# Mutational analysis of a minibinder against a sigma24 family protein

The target was the DNA-directed RNA polymerase specialized sigma24 family protein of Leucobacter aridicollis.

Target sequence: MVLVPRAADGDEDALRALIVQHAPTMRALARRLMATDCEVDRVVRQAFMIVLTSLDGGEDDARGLKMKLLQHTCRESLARNSYLDVLKRREDGYRYNECS

Starting binder sequence: GRERRRAFLRRVLAKIPRLKSPALRRIWRRVARFAVELQDPDSEFSGLSIEDKKAILRALVESAAEREAASPPDPAAAEAREMLYDFYQRVGQ

All structures and binding effects described here were inferred by computation, and none was measured.

## Helix 2 and its flanking loops

The first round applied R26->N + R30->L + L48->S to the binder. R26 had formed a salt bridge with target D85, R30 had hydrogen-bonded to the backbone of target L33 and M34, and L48 had grazed target T25. The mutant was predicted to bind far less avidly than the starting design. It could not be placed reliably on the target; losing the arginines' polar contacts may have contributed.

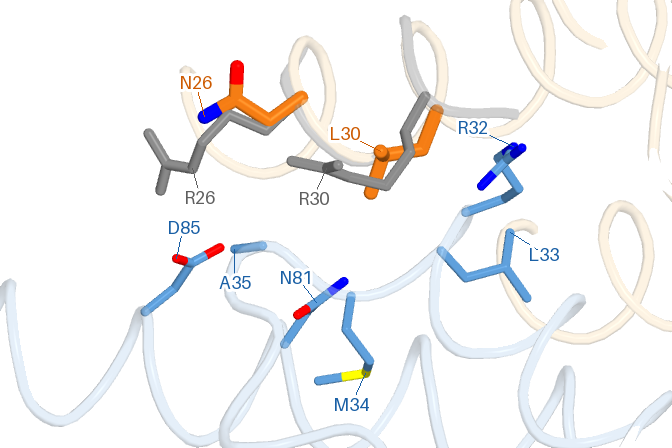
R30->L and R26->N overlaid on the earlier pose near target L33, M34 and D85, with old side chains gray, new ones orange and target residues blue. Only one of the repeated predictions is pictured each time, with dashes for its possible hydrogen bonds; a bond that most other predictions lack is treated as absent in the text.

Round 2 returned to the starting design with R30->H + V31->L + E44->L. R30 had bonded to the target backbone, V31 had brushed target L78, and E44 had paired with target R31 and R32. The computed verdict was much worse binding. No dependable complex emerged, leaving the mutations' separate effects unknown.

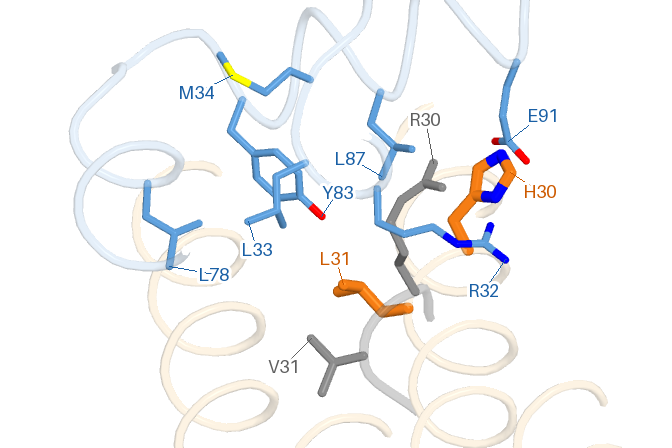
R30->H and V31->L, with target residues including L33, M34 and L78.

In round 3, E37->M + E44->D altered two glutamates that had both formed salt bridges with target R32. The modelled association deteriorated, and the starting design remained the current lead. M37 still lay against target R32 and D44 against target A28, but neither made a salt bridge. Methionine is uncharged and aspartate has a shorter reach, so losing both pairings at once was a plausible cause.

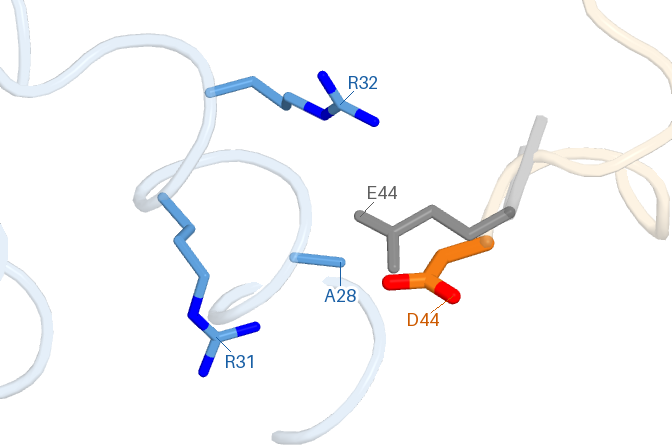
E44->D beside target A28, R31 and R32.

Round 4 introduced A7->R + S21->D + Q39->L in helix 1, the following loop and helix 2, at positions without persistent target contact. Predicted binding increased, and this variant became the current lead. The new residues made no lasting contact either, so the interface did not explain the gain.

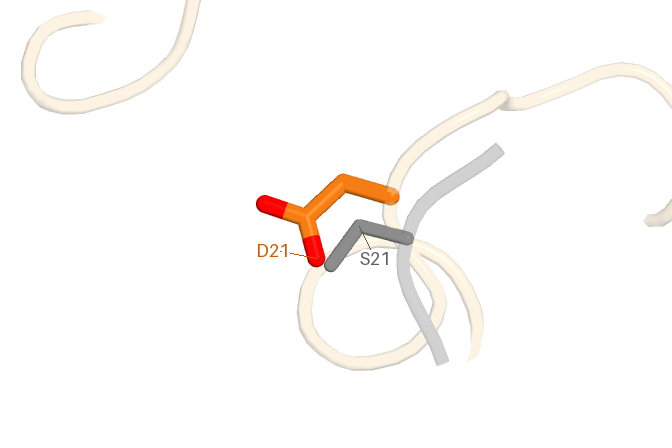
S21->D, with no target residue near enough to be drawn.

## Helix 3 and the preceding loop

Round 5 made the single mutation D52->E in helix 3, where the aspartate had formed salt bridges with target R63 and K66. The modelled grip tightened greatly, and E52 was carried forward. The glutamate gave up target R63 but kept K66 and reached L70. Nearby, the backbone of binder A55 gained a hydrogen bond to target Q71, and binder E62 paired with target R75. The extra methylene probably let one side chain combine charge pairing with nonpolar packing, seating the helix better.

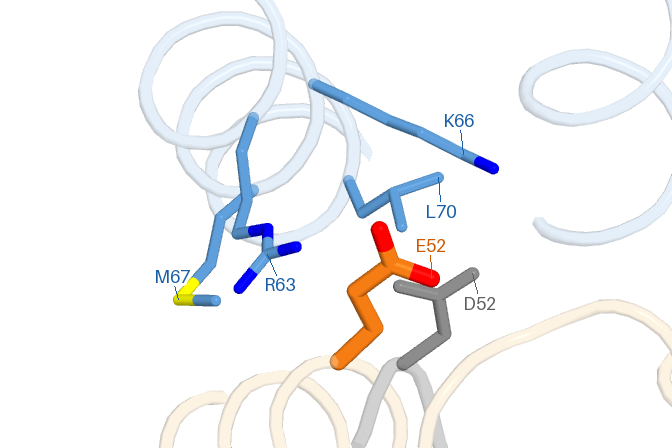
D52->E among target R63, K66, M67 and L70.

Round 6 tested F45->I + E62->K. The loop residue F45 had rested against target A28, L29 and R32, while E62 had paired with target R75. The mutant was expected to bind far less avidly than the current lead. I45 only skimmed the surface, and K62 made no stable contact. Both the smaller side chain and the reversed charge could have been responsible.

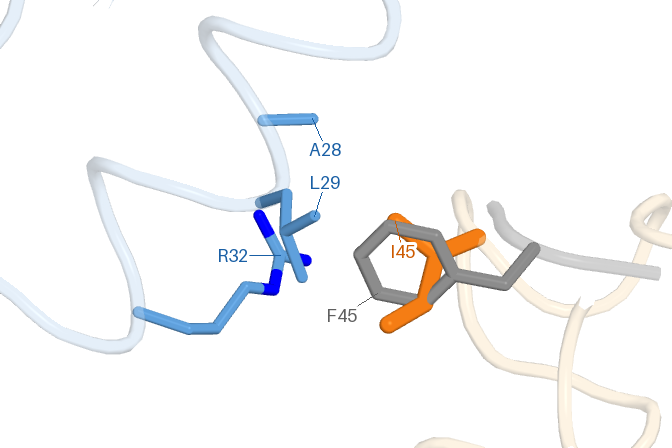
F45->I facing target A28, L29 and R32.

Round 7 combined R30->Y + F45->Q + E52->W. R30 had contacted target L33 and A35, F45 the patch around target L29, and E52 target K66 and L70. By prediction, binding worsened sharply. No credible binding arrangement was found, perhaps because three separate parts of the interface were disturbed together.

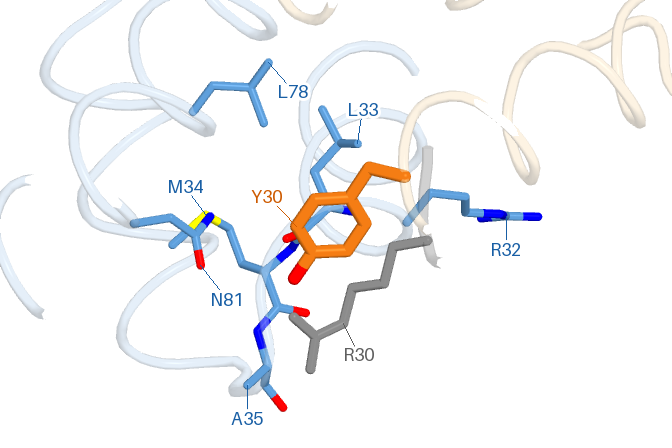
R30->Y overlaid on the earlier pose, near target R32, L33, M34 and A35.

In round 8, F34->Y + F45->H + E51->I replaced two phenylalanines lying against target L29 and R32 and a glutamate at the edge of target M67. The computed association deteriorated severely. Y34 kept its contacts and added target L33, and I51 settled against target M67, but H45 scarcely reached its patch. The smaller, more polar histidine was the likeliest cause, although it was not tested alone.

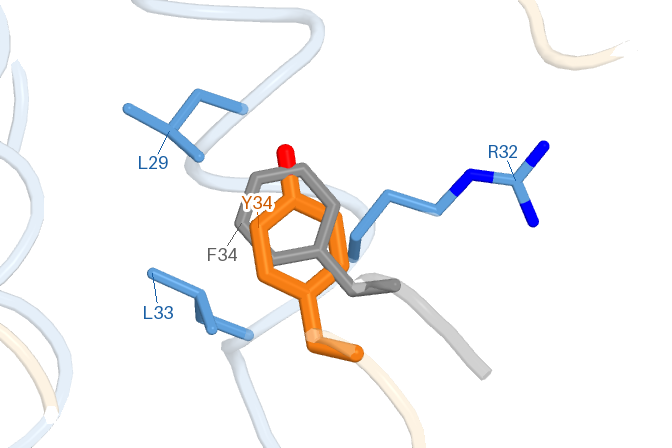
F34->Y beside target L29, R32 and L33.

## The two ends of the interface

Round 9 examined A23->Q + R67->N, where A23 had touched target D85 and R67 had hydrogen-bonded to target S82. The predicted grip neither tightened nor loosened appreciably, and the current lead was kept. Q23 and N67 preserved those same interactions, which probably explained the tolerance.

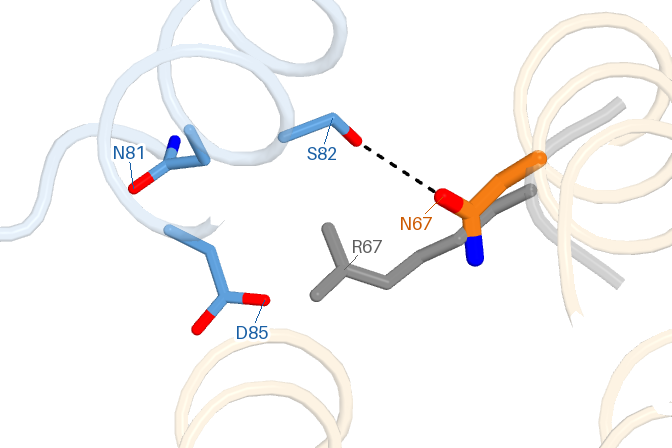
R67->N near target N81, S82 and D85.

Round 10 made L48->R alone, replacing a loop leucine in glancing contact with target T25, K66 and L70. The mutant was predicted to bind less avidly than the current lead. R48 gained a hydrogen bond to target T25, but contacts along helix 3 were redistributed: some formed, while binder A55 lost target Q71 and binder E62 lost target R75. The new bond apparently did not repay that rearrangement.

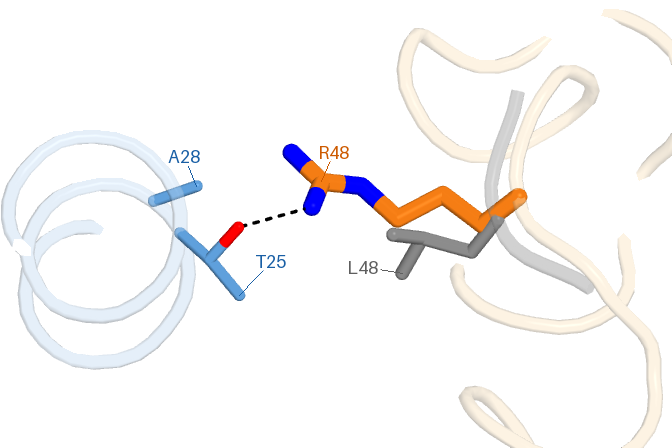
L48->R near target T25 and A28, with the old binder overlaid on the new pose.

Round 11 paired F45->E + A78->S, changing the ring that covered target A28, L29 and R32 and a helix 4 alanine without sustained target contact. The computed verdict was far poorer binding. E45 formed a salt bridge with target R32 but lost the packing, and binder E44 lost its own bridge to that arginine. Since S78 remained out of contact, the result suggested that a charge pair could not replace the ring's broad nonpolar face.

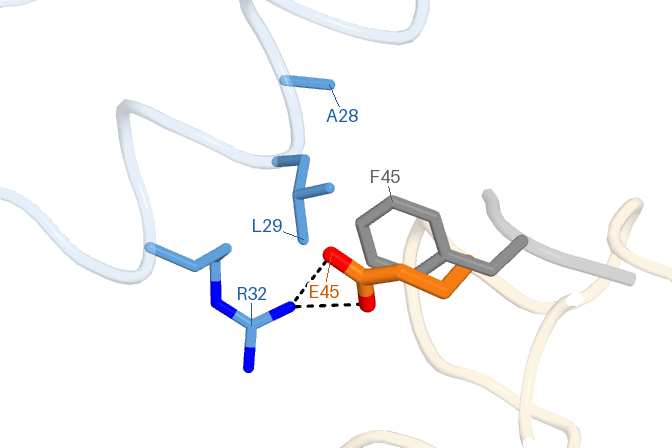
F45->E facing target A28, L29 and R32.

Round 12 introduced I27->T + E44->P + R67->E, at residues that had engaged target L78, R32 and S82, respectively. The modelled association seemed to hold, and the current lead was unchanged. T27 lost its contact and P44 its salt bridge, while E67 still bonded to target S82 despite approaching the like charge of target D85. None of the three original side chains therefore appeared essential.

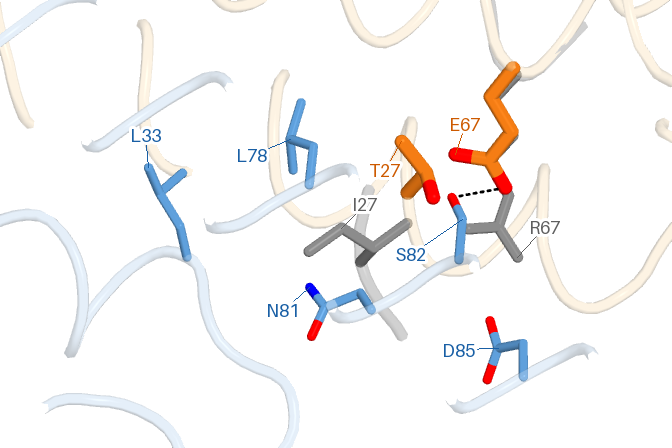
R67->E and I27->T, with target residues including L78, S82 and D85.

Round 13 tested I27->S + W28->A in helix 2. I27 had leaned on target L78, whereas W28 had no regular partner on the target. Computed binding increased, and both mutations entered the current lead. S27 only brushed target L78, the new alanine stayed out of contact, and nothing was gained elsewhere. The contacts offered no explanation, and neither mutation could be credited separately.

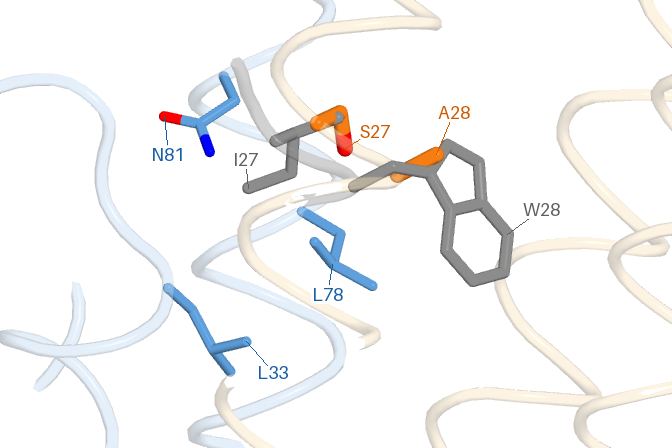
I27->S and W28->A near target L33, L78 and N81.

## Contacts around target R32 and S82

In round 14, F34->V + L48->V shortened two hydrophobic residues. F34 had lain against target R32 and L33, and L48 had lightly touched target T25, K66 and L70. The predicted grip loosened greatly. Both valines kept similar neighbours, but binder E52 lost target L70, and binder R26 and R33 came near the like charges of target K88 and R32, respectively. The smaller side chains may have filled the interface less well while touching much the same residues.

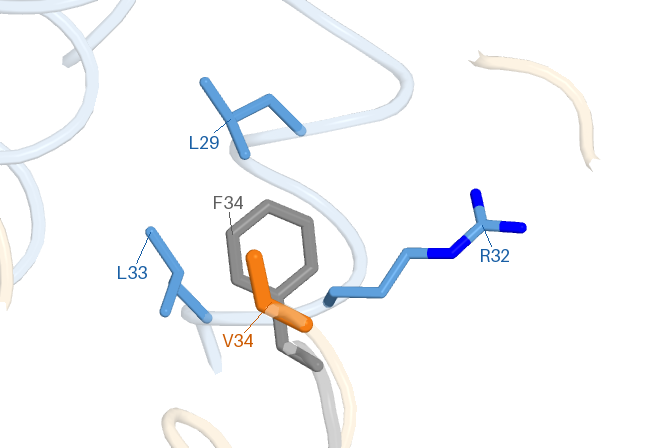
F34->V beside target L29, R32 and L33.

Round 15 applied D21->L + E44->R. In the current lead, D21 now formed a salt bridge with target R89, and E44 another with target R32. The mutant was expected to bind much less avidly. Both bridges vanished, R44 sat close to target R32, and the binder shifted position. Because proline had been tolerated at position 44, repulsion between the arginines seemed a better explanation than simple loss of the glutamate, though removing D21 may also have mattered.

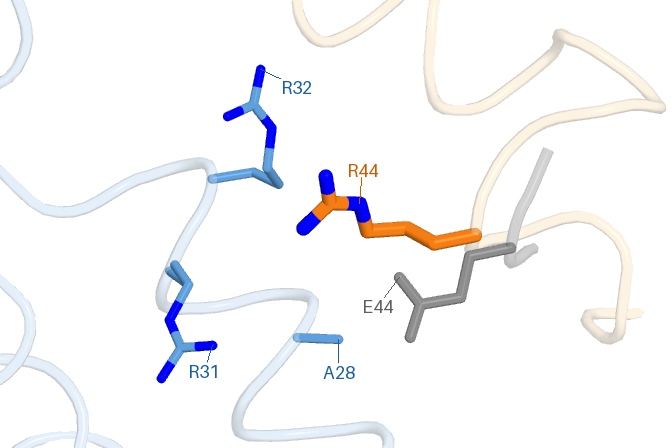
E44->R beside target A28, R31 and R32.

Round 16 made R67->K, at an arginine that by then only grazed target S82 and D85. Predicted binding was essentially steady, and the mutation was not retained. K67 formed a hydrogen bond to target S82, suggesting that this bond added little.

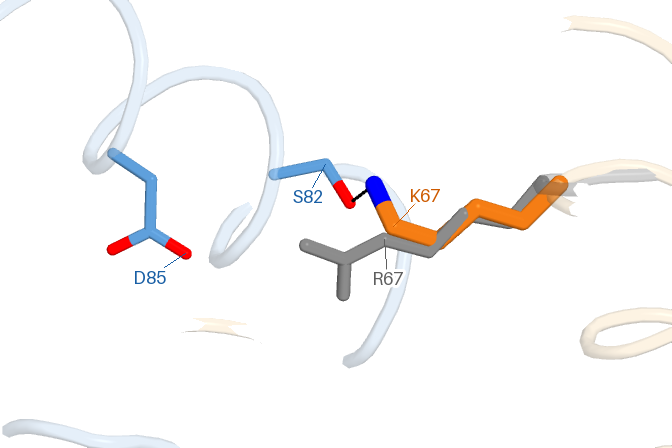
R67->K near target S82 and D85.

## Helix 3 against target K66 to C74

Round 17 combined A23->G + F45->L + E52->R. A23 had touched target D85, F45 had covered the patch around target L29, and E52 had paired with target K66 while lying along M67 and L70. The computed association deteriorated drastically, and the binder could not be positioned with confidence. A positive charge facing target K66, loss of the aromatic ring and a helix-weakening glycine were all possible contributors.

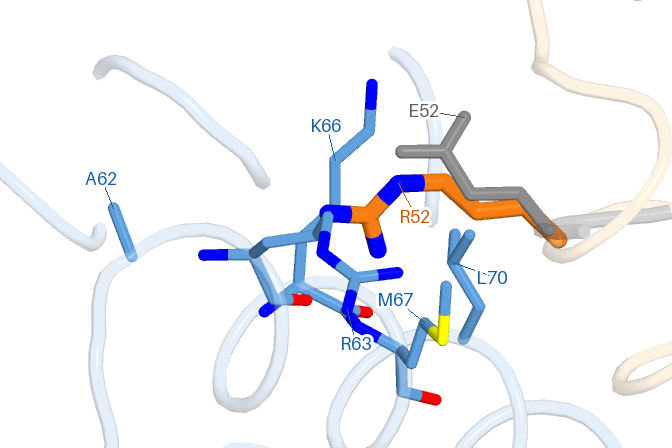
E52->R overlaid on the earlier pose, near target R63, K66, M67 and L70.

Round 18 tested D21->P + E52->V, replacing the acidic partners of target R89 and K66. Predicted binding decreased steeply. P21 had no lasting contact, and V52 retained only target M67. A short, uncharged valine presumably could not do the work of the glutamate, although the two lost salt bridges could not be weighed separately.

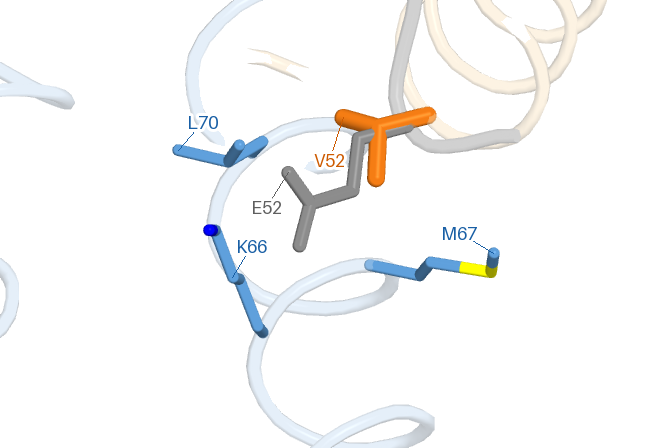
E52->V among target K66, M67 and L70.

Round 19 made I56->L, where the isoleucine had nestled among target L29, L70 and C74. The modelled grip loosened, and the current lead stood. L56 kept target L70 but exchanged L29 and C74 for M67 and Q71. Binder E52 also lost packing, and binder A55 its hydrogen bond to target Q71. As the two side chains are isomers, the site seemed to discriminate by branching rather than size.

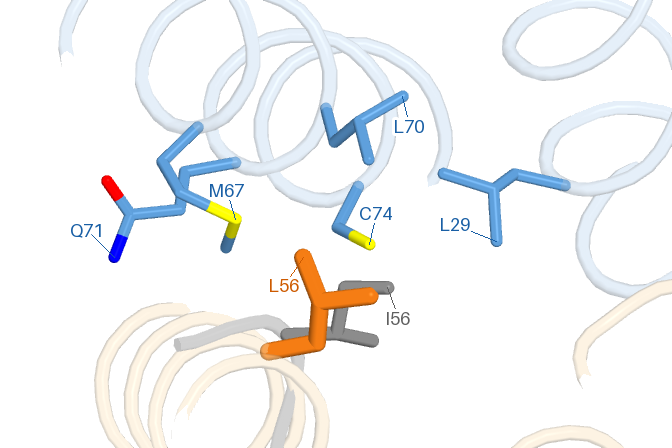
I56->L among target L29, M67, L70, Q71 and C74.

## The interface as a whole

The best design was the lead established in round 13, carrying A7->R + S21->D + I27->S + W28->A + Q39->L + D52->E. It was predicted to bind far better than the starting design, and its interface was modelled with confidence.

Final binder sequence: GRERRRRFLRRVLAKIPRLKDPALRRSARRVARFAVELLDPDSEFSGLSIEEKKAILRALVESAAEREAASPPDPAAAEAREMLYDFYQRVGQ

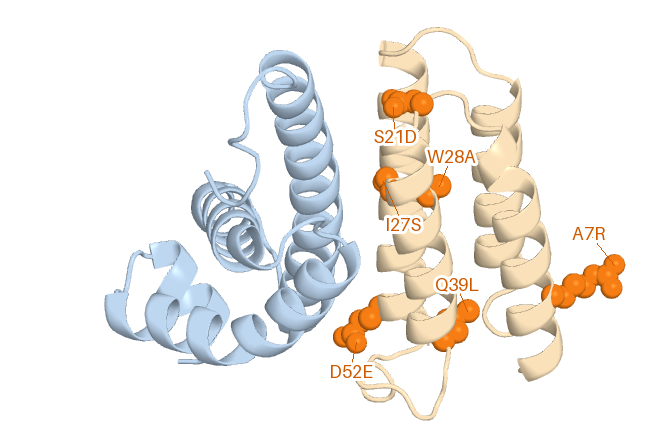
The whole final complex, with the target pale blue, the binder pale orange and side chains that differ from the start as orange spheres.

The predictions favored a closely fitted hydrophobic centre: binder F45 on target A28, L29 and R32, binder F34 on target R32 and L33, and binder I56 on target L29, L70 and C74. Binder L60, never varied, lay against target L33 and C74. Phenylalanine appeared best at 45, since every replacement fared far worse, albeit always alongside other mutations. The case for phenylalanine at 34 was less direct, whereas isoleucine was preferred to leucine at 56 in isolation.

Around this centre, the predictions favored acidic binder residues facing the target's basic ones. The clearest was glutamate at 52, long enough to pair with target K66 while contacting M67 and L70. Binder E37 and E44 met target R32, binder E62 and E66 met target R75, and binder D21 met target R89, though their individual worth was unresolved. Binder R30 and A55 added hydrogen bonds to target L33 and Q71, while binder positions 27 and 67 accepted several polar residues.

The modelled results argued against shrinking the binder's interface phenylalanines, placing positive charges at 44, 48, 52 or 62, or removing both acidic partners of target R32 together. Added polar contacts were no guarantee of better predicted binding, particularly where existing packing was lost in exchange.